Scientist: The target is a C-type lysozyme inhibitor domain-containing protein: MKKLLAVAPFALLLSACATNAPITTTPETNTQPVVQSFTCEDNGQLTAAYTANGQTANLNVTLPKVGLTNAKITMEQAVSGSGARYVNNVNPKTTYDWHTKADYGIMTITSDNGQQYQVNCQL

The starting binder is a nanobody: QVQLVESGGALVQPGGSLRLSCAASGFTIKDYSMRWYRQAPGKEREWVAGISSDSSDTSYEDSVKGRFTISRDDARNTVYLQMNSLKPEDTAVYYCAKRVYRRGAPASYYWGQGTQVTVSS

Here is the predicted structure of the unmutated complex.
Amino acid sequence: MKKLLAVAPFALLLSACATNAPITTTPETNTQPVVQSFTCEDNGQLTAAYTANGQTANLNVTLPKVGLTNAKITMEQAVSGSGARYVNNVNPKTTYDWHTKADYGIMTITSDNGQQYQVNCQL
Amino acid sequence: QVQLVESGGALVQPGGSLRLSCAASGFTIKDYSMRWYRQAPGKEREWVAGISSDSSDTSYEDSVKGRFTISRDDARNTVYLQMNSLKPEDTAVYYCAKRVYRRGAPASYYWGQGTQVTVSS
Repeated sequence: MKKLLAVAPFALLLSACATNAPITTTPETNTQPVVQSFTCEDNGQLTAAYTANGQTANLNVTLPKVGLTNAKITMEQAVSGSGARYVNNVNPKTTYDWHTKADYGIMTITSDNGQQYQVNCQL
Repeated sequence: QVQLVESGGALVQPGGSLRLSCAASGFTIKDYSMRWYRQAPGKEREWVAGISSDSSDTSYEDSVKGRFTISRDDARNTVYLQMNSLKPEDTAVYYCAKRVYRRGAPASYYWGQGTQVTVSS
């Protein structure tokens, strides 16, 4: 739909091109991670440090109800309709899904039998 | 185009060791978790080991834990599986895999062609 903007060859342009940079960072500042600290339901805590290109989220997770204490979980970006979604299923018996938007996030932990544990987290 | 090429499979005696390599092209492994699977004759492909993008999380199927070690070399775009104390039941074609997430579709994998490991006396 926005292809209208890519029309003029004699403009050096683009415009809008505006490529969809999947990441809104600049190169020399892109090496600094964005760090967020969340408070979660069930007395949980979660810190998230994102790489500048947005492909990796490094989490530190405390979720007492499922036995996690300062668990370091490295996540890779996955497809999302809105916000950002990160997944770790390095062990296929357990999938960690971190879905975040603006000032909140949802951690979902799914075991291989389909049982799920989900908590809401806020900055 | 995404491609994974496994190598290092061989015939070895029980108790022996092998190191498998998986060379990736068409993408850079540094941002992705990587996995090894295996498929024995007449059986379904089963997960063997996985490693997170920064190597901080490694996991293993119970029957190989303590004997196999997954590792990665992001500069060479390569994943390894060190296999020690090999047993006849480790005989299989070993595959390197990358998980693919696509909107509106089930999760799928890119697979290599596999490398044959045979453990027999």

Numbering each chain sequentially, without an antibody scheme, where do they meet?

Colleague: On target strands carrying T74, E76, V87 and N88, and loops including Q55, A78 and N89 to P92. The nanobody uses all three CDRs and framework W47. Every structure and binding change here is a computational prediction, not an observation.

Scientist: Does D57G improve on the start, our incumbent?

Colleague: No, predicted binding declines. In CDR2, D57 hydrogen-bonds to target N88 and rests against V90. The mutant has no reliable placement, but glycine presumably sacrifices both contacts, having no side chain. D57 stays.

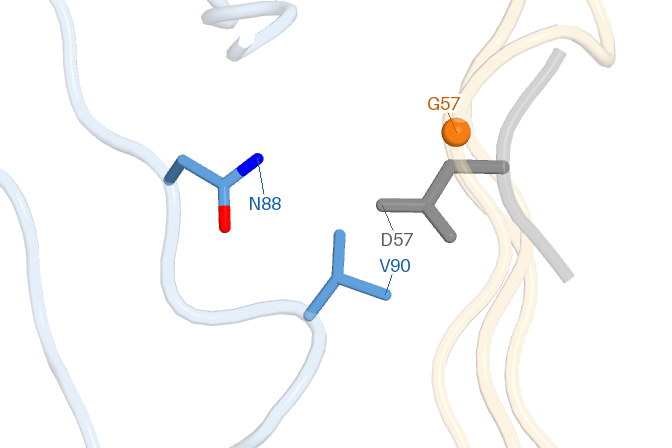
D57G beside target N88 and V90, with the old side chain gray, the new residue orange and the target blue. Throughout, dashed lines are the polar contacts of just the one model drawn; a bond that most other predictions lack is treated as absent in the text.

Scientist: Would Y101V make a stronger or weaker binder?

Colleague: Weaker, by prediction. In CDR3, Y101 lies against target A78 and V87 and hydrogen-bonds to N89. Valine's position is uncertain, but it lacks the ring and hydroxyl that probably sustain those contacts.

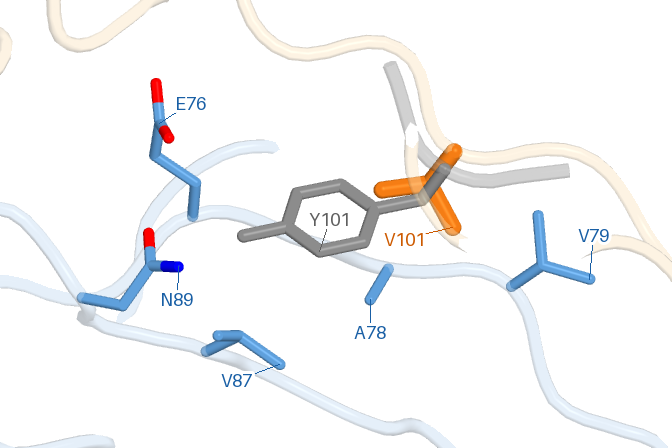
Y101V with target E76, A78, V79, V87 and N89.

Scientist: Could S56Y cost the binder some grip?

Colleague: No, the modelled grip tightens greatly. This CDR2 serine hydrogen-bonds to target T74, whereas tyrosine leans on target K72, which also gains a salt bridge with binder D54. The ring may steady lysine's long, flexible chain near that charge. Y56 joins the incumbent.

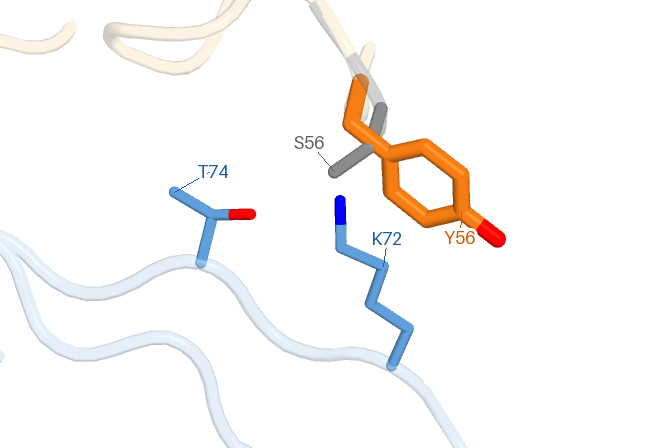
S56Y with target K72 and T74.

Scientist: Y101I would impair recognition of the target. True?

Colleague: True, predicted recognition suffers badly. The incumbent's tyrosine covers target E76, A78 and V87. Isoleucine keeps A78 and reaches V79 but leaves both strand residues, suggesting that hydrophobicity cannot replace a broad ring.

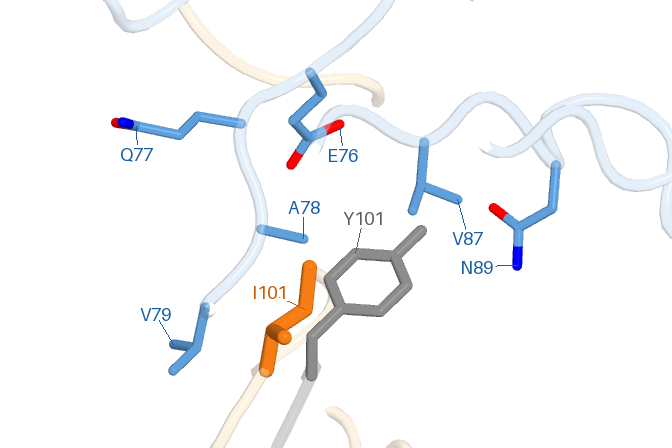
Y101I with target E76, A78, V79 and V87.

Scientist: S33R: keep or toss?

Colleague: Toss; computed binding worsens sharply. In CDR1, S33 hydrogen-bonds to target E76 through both backbone and side chain. Arginine might seem a natural partner for glutamate, but it may be too long here. No dependable structure emerges to check that.

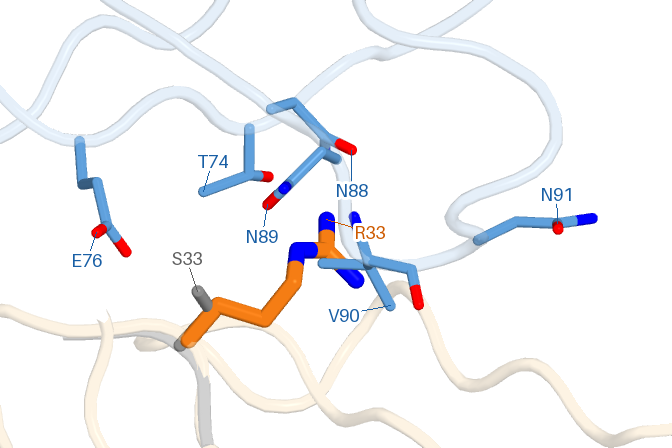
S33R laid onto the earlier design's pose, with target T74, E76, N88 and V90.

Scientist: Describe the predicted consequence of S59G.

Colleague: Decline. In CDR2, S59 nestles against target V90 and N91 and hydrogen-bonds to their backbone. Glycine only grazes them, so the missing hydroxyl probably matters.

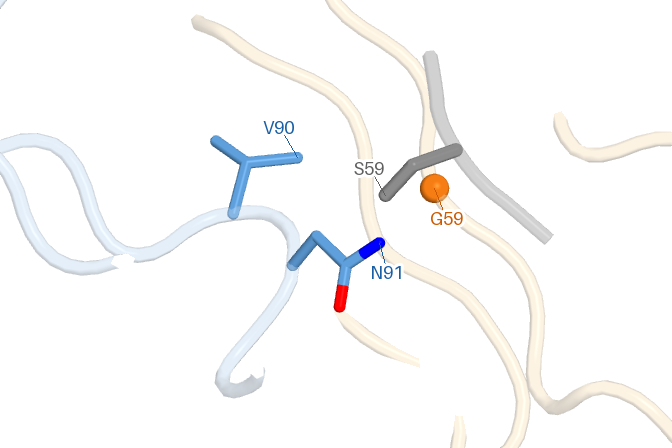
S59G with target V90 and N91.

Scientist: Does S52M bind better than the incumbent?

Colleague: No, predicted binding falls steeply. S52, in CDR2, only brushes target T74 and V90, and the model cannot settle on a position for the mutant. Methionine may overfill the gap, since light contact need not mean spare room.

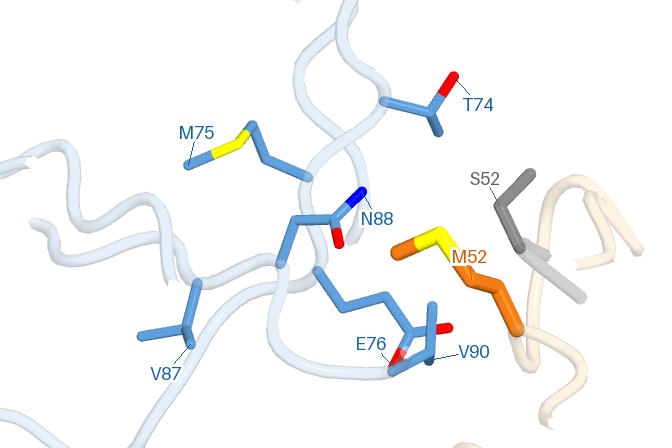
S52M with target T74, E76, N88 and V90.

Scientist: Stronger or weaker with Y101L?

Colleague: Much weaker in the model. Of tyrosine's target partners E76, A78 and V87, leucine retains only A78. Binder Y32 now meets target E76, apparently without compensating. As with valine and isoleucine, an aliphatic side chain seems a poor substitute, so Y101 stays.

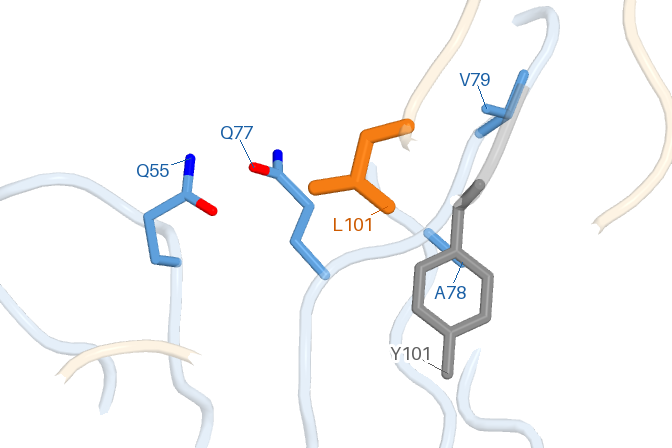
Y101L, with the old binder laid onto the new pose, beside target Q55, Q77, A78 and V79.

Scientist: Could S59W loosen the grip?

Colleague: Yes, the predicted grip loosens severely. The resulting arrangement is unclear, but a bulky indole probably cannot fit where serine bonds to the backbone of target V90 and N91.

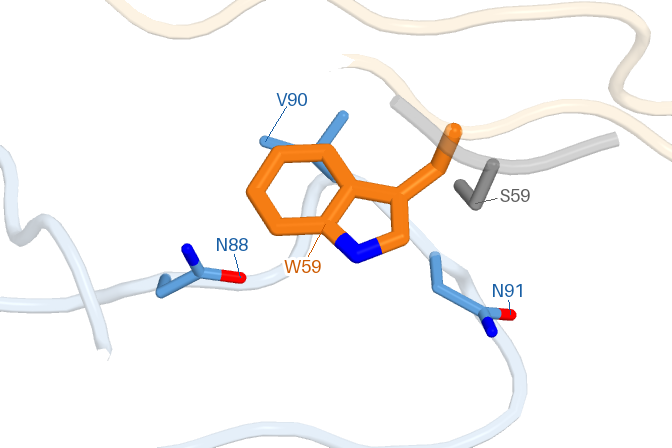
S59W with target N88, V90 and N91.

Scientist: Y56S+A107P would impair recognition. True?

Colleague: True, and heavily, the model says, though it cannot place the mutant reliably. Y56S removes the ring lying against target K72, while A107, in CDR3, has no lasting target contact. Given the S56Y result, losing tyrosine probably contributes; proline's share is unknown. Neither change is kept.

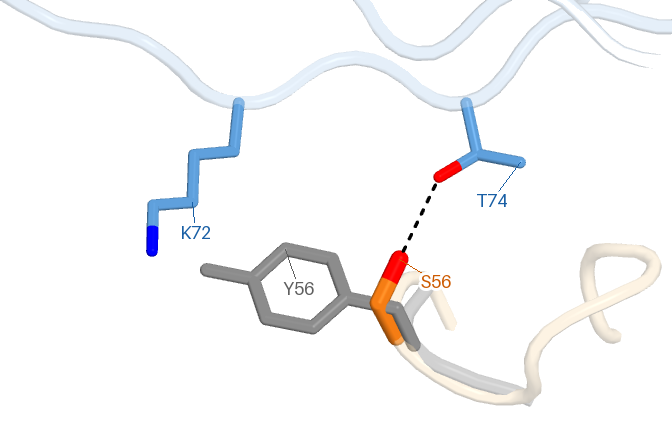
Y56S with target K72 and T74.

Scientist: Keep or toss S59L?

Colleague: Toss; expected binding is far worse, with no trustworthy structure. Leucine's side chain cannot hydrogen-bond to the backbone of target V90 and N91. Alongside glycine and tryptophan, it suggests this position needs something small and polar.

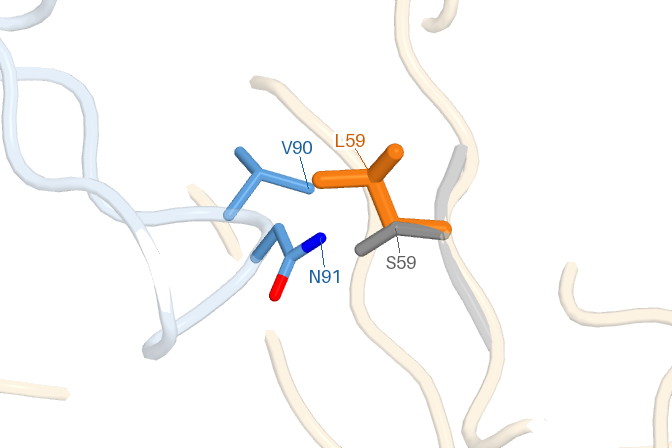
S59L laid onto the earlier design's pose, with target V90 and N91.

Scientist: And D57E?

Colleague: Improvement, predicted to be large. The incumbent's aspartate hydrogen-bonds to target N88. Glutamate keeps that bond and also presses against V90, plausibly because its extra methylene adds reach with the same charge. Binder W47 loses its packing against target N91, and binder S59 its bond to that residue's backbone, yet E57 is carried forward with Y56.

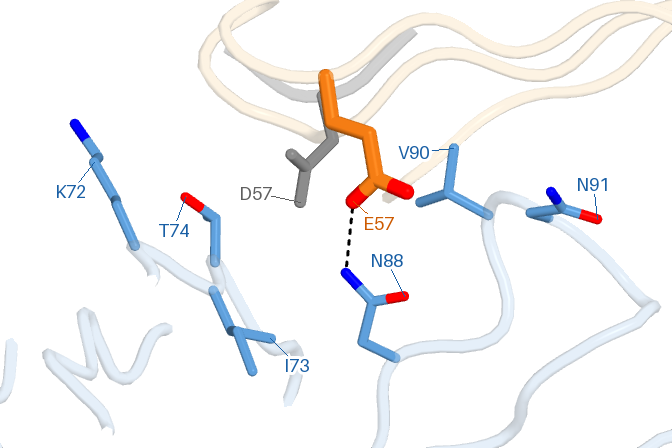
D57E with target K72, T74, N88, V90 and N91.

Scientist: Does R35W improve on this incumbent?

Colleague: No, computed binding is on a par. R35, in CDR1, hydrogen-bonds to the backbone of target N89. Tryptophan bonds to the backbone of both N89 and V90 and lies against them. Binder W47 regains target N91, but binder S33 loses a bond to target E76. The gains and losses may cancel, and R35 stays.

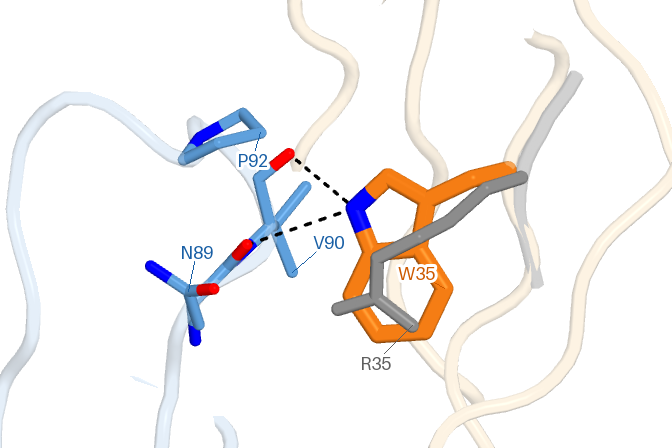
R35W with target N89, V90 and P92.

Scientist: Would you call R99Q stronger or weaker?

Colleague: Neither; the prediction is comparable. R99, in CDR3, hydrogen-bonds to target N89 and rests on it, while glutamine keeps just the bond. Binder R35 shifts its bond from that asparagine's backbone to its side chain, and binder Y101 gains one to target E76. The charge at 99 seems dispensable, but the incumbent stands.

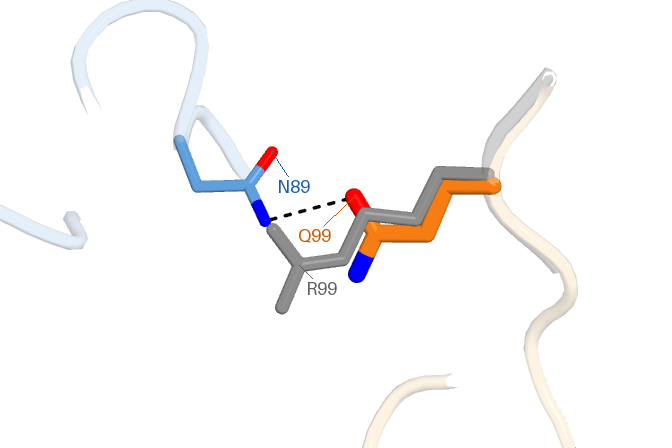
R99Q with target N89.

Scientist: Could Y32H+S33I cost some grip?

Colleague: No, the modelled grip tightens, and both CDR1 changes are kept. Histidine, like tyrosine, only skims target Q55 and E76. Isoleucine gives up serine's side-chain bond to target E76 but retains the backbone bond and fits against E76, N88 and V90.

Elsewhere, binder D31 gains a hydrogen bond to target T56. Binder R35 forms a salt bridge with target E76 and moves from the backbone to the side chain of target N89, which loses its bond to binder R99. Fuller packing and charge pairing may explain the gain, but neither change is tested alone, so neither gets sole credit.

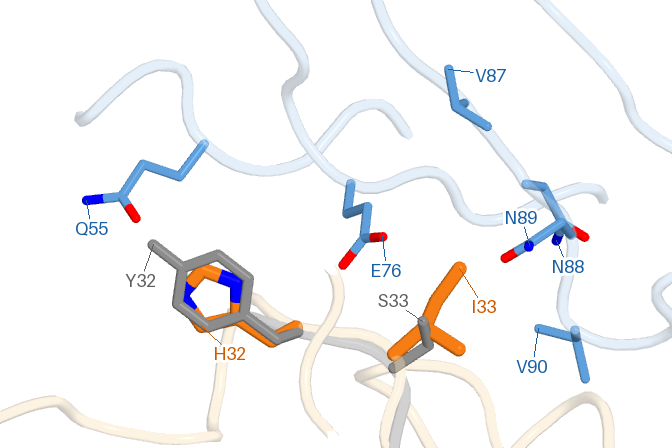
Y32H+S33I with target Q55, E76, N88, N89 and V90.

Scientist: Which design ranks best overall?

Colleague: Y32H+S33I+S56Y+D57E, predicted to bind far better than the start, with a confidently modelled interface: QVQLVESGGALVQPGGSLRLSCAASGFTIKDHIMRWYRQAPGKEREWVAGISSDSYETSYEDSVKGRFTISRDDARNTVYLQMNSLKPEDTAVYYCAKRVYRRGAPASYYWGQGTQVTVSS

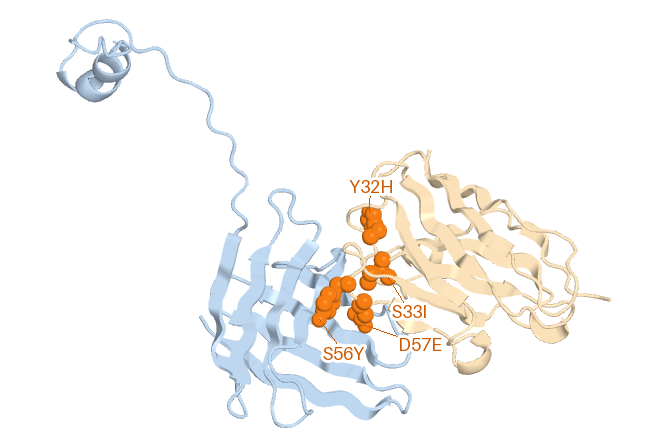
The whole final complex, target pale blue and binder pale orange, with side chains that differ from the start as orange spheres.

Scientist: So what does this target want from a binder?

Colleague: In CDR2, the predictions favor tyrosine at 56 and aspartate at 54 around target K72, glutamate at 57 reaching target N88 and V90, and a small hydroxyl at 59 for the backbone of target V90 and N91. In CDR3, they favor tyrosine at 101, spread over target E76, A78, V79 and V87.

In CDR1, they favor I33 together with H32, keeping the backbone bond to target E76. Binder D31 and W47 add contacts around target Q55 and P92 respectively, though neither is varied. Binder positions 35 and 99 look more tolerant, each accepting a substitute that still hydrogen-bonds to target N89.

The predictions argue against glycine at 57 or 59, leucine or tryptophan at 59, methionine at 52, arginine at 33, and aliphatic replacements for the ring at 101.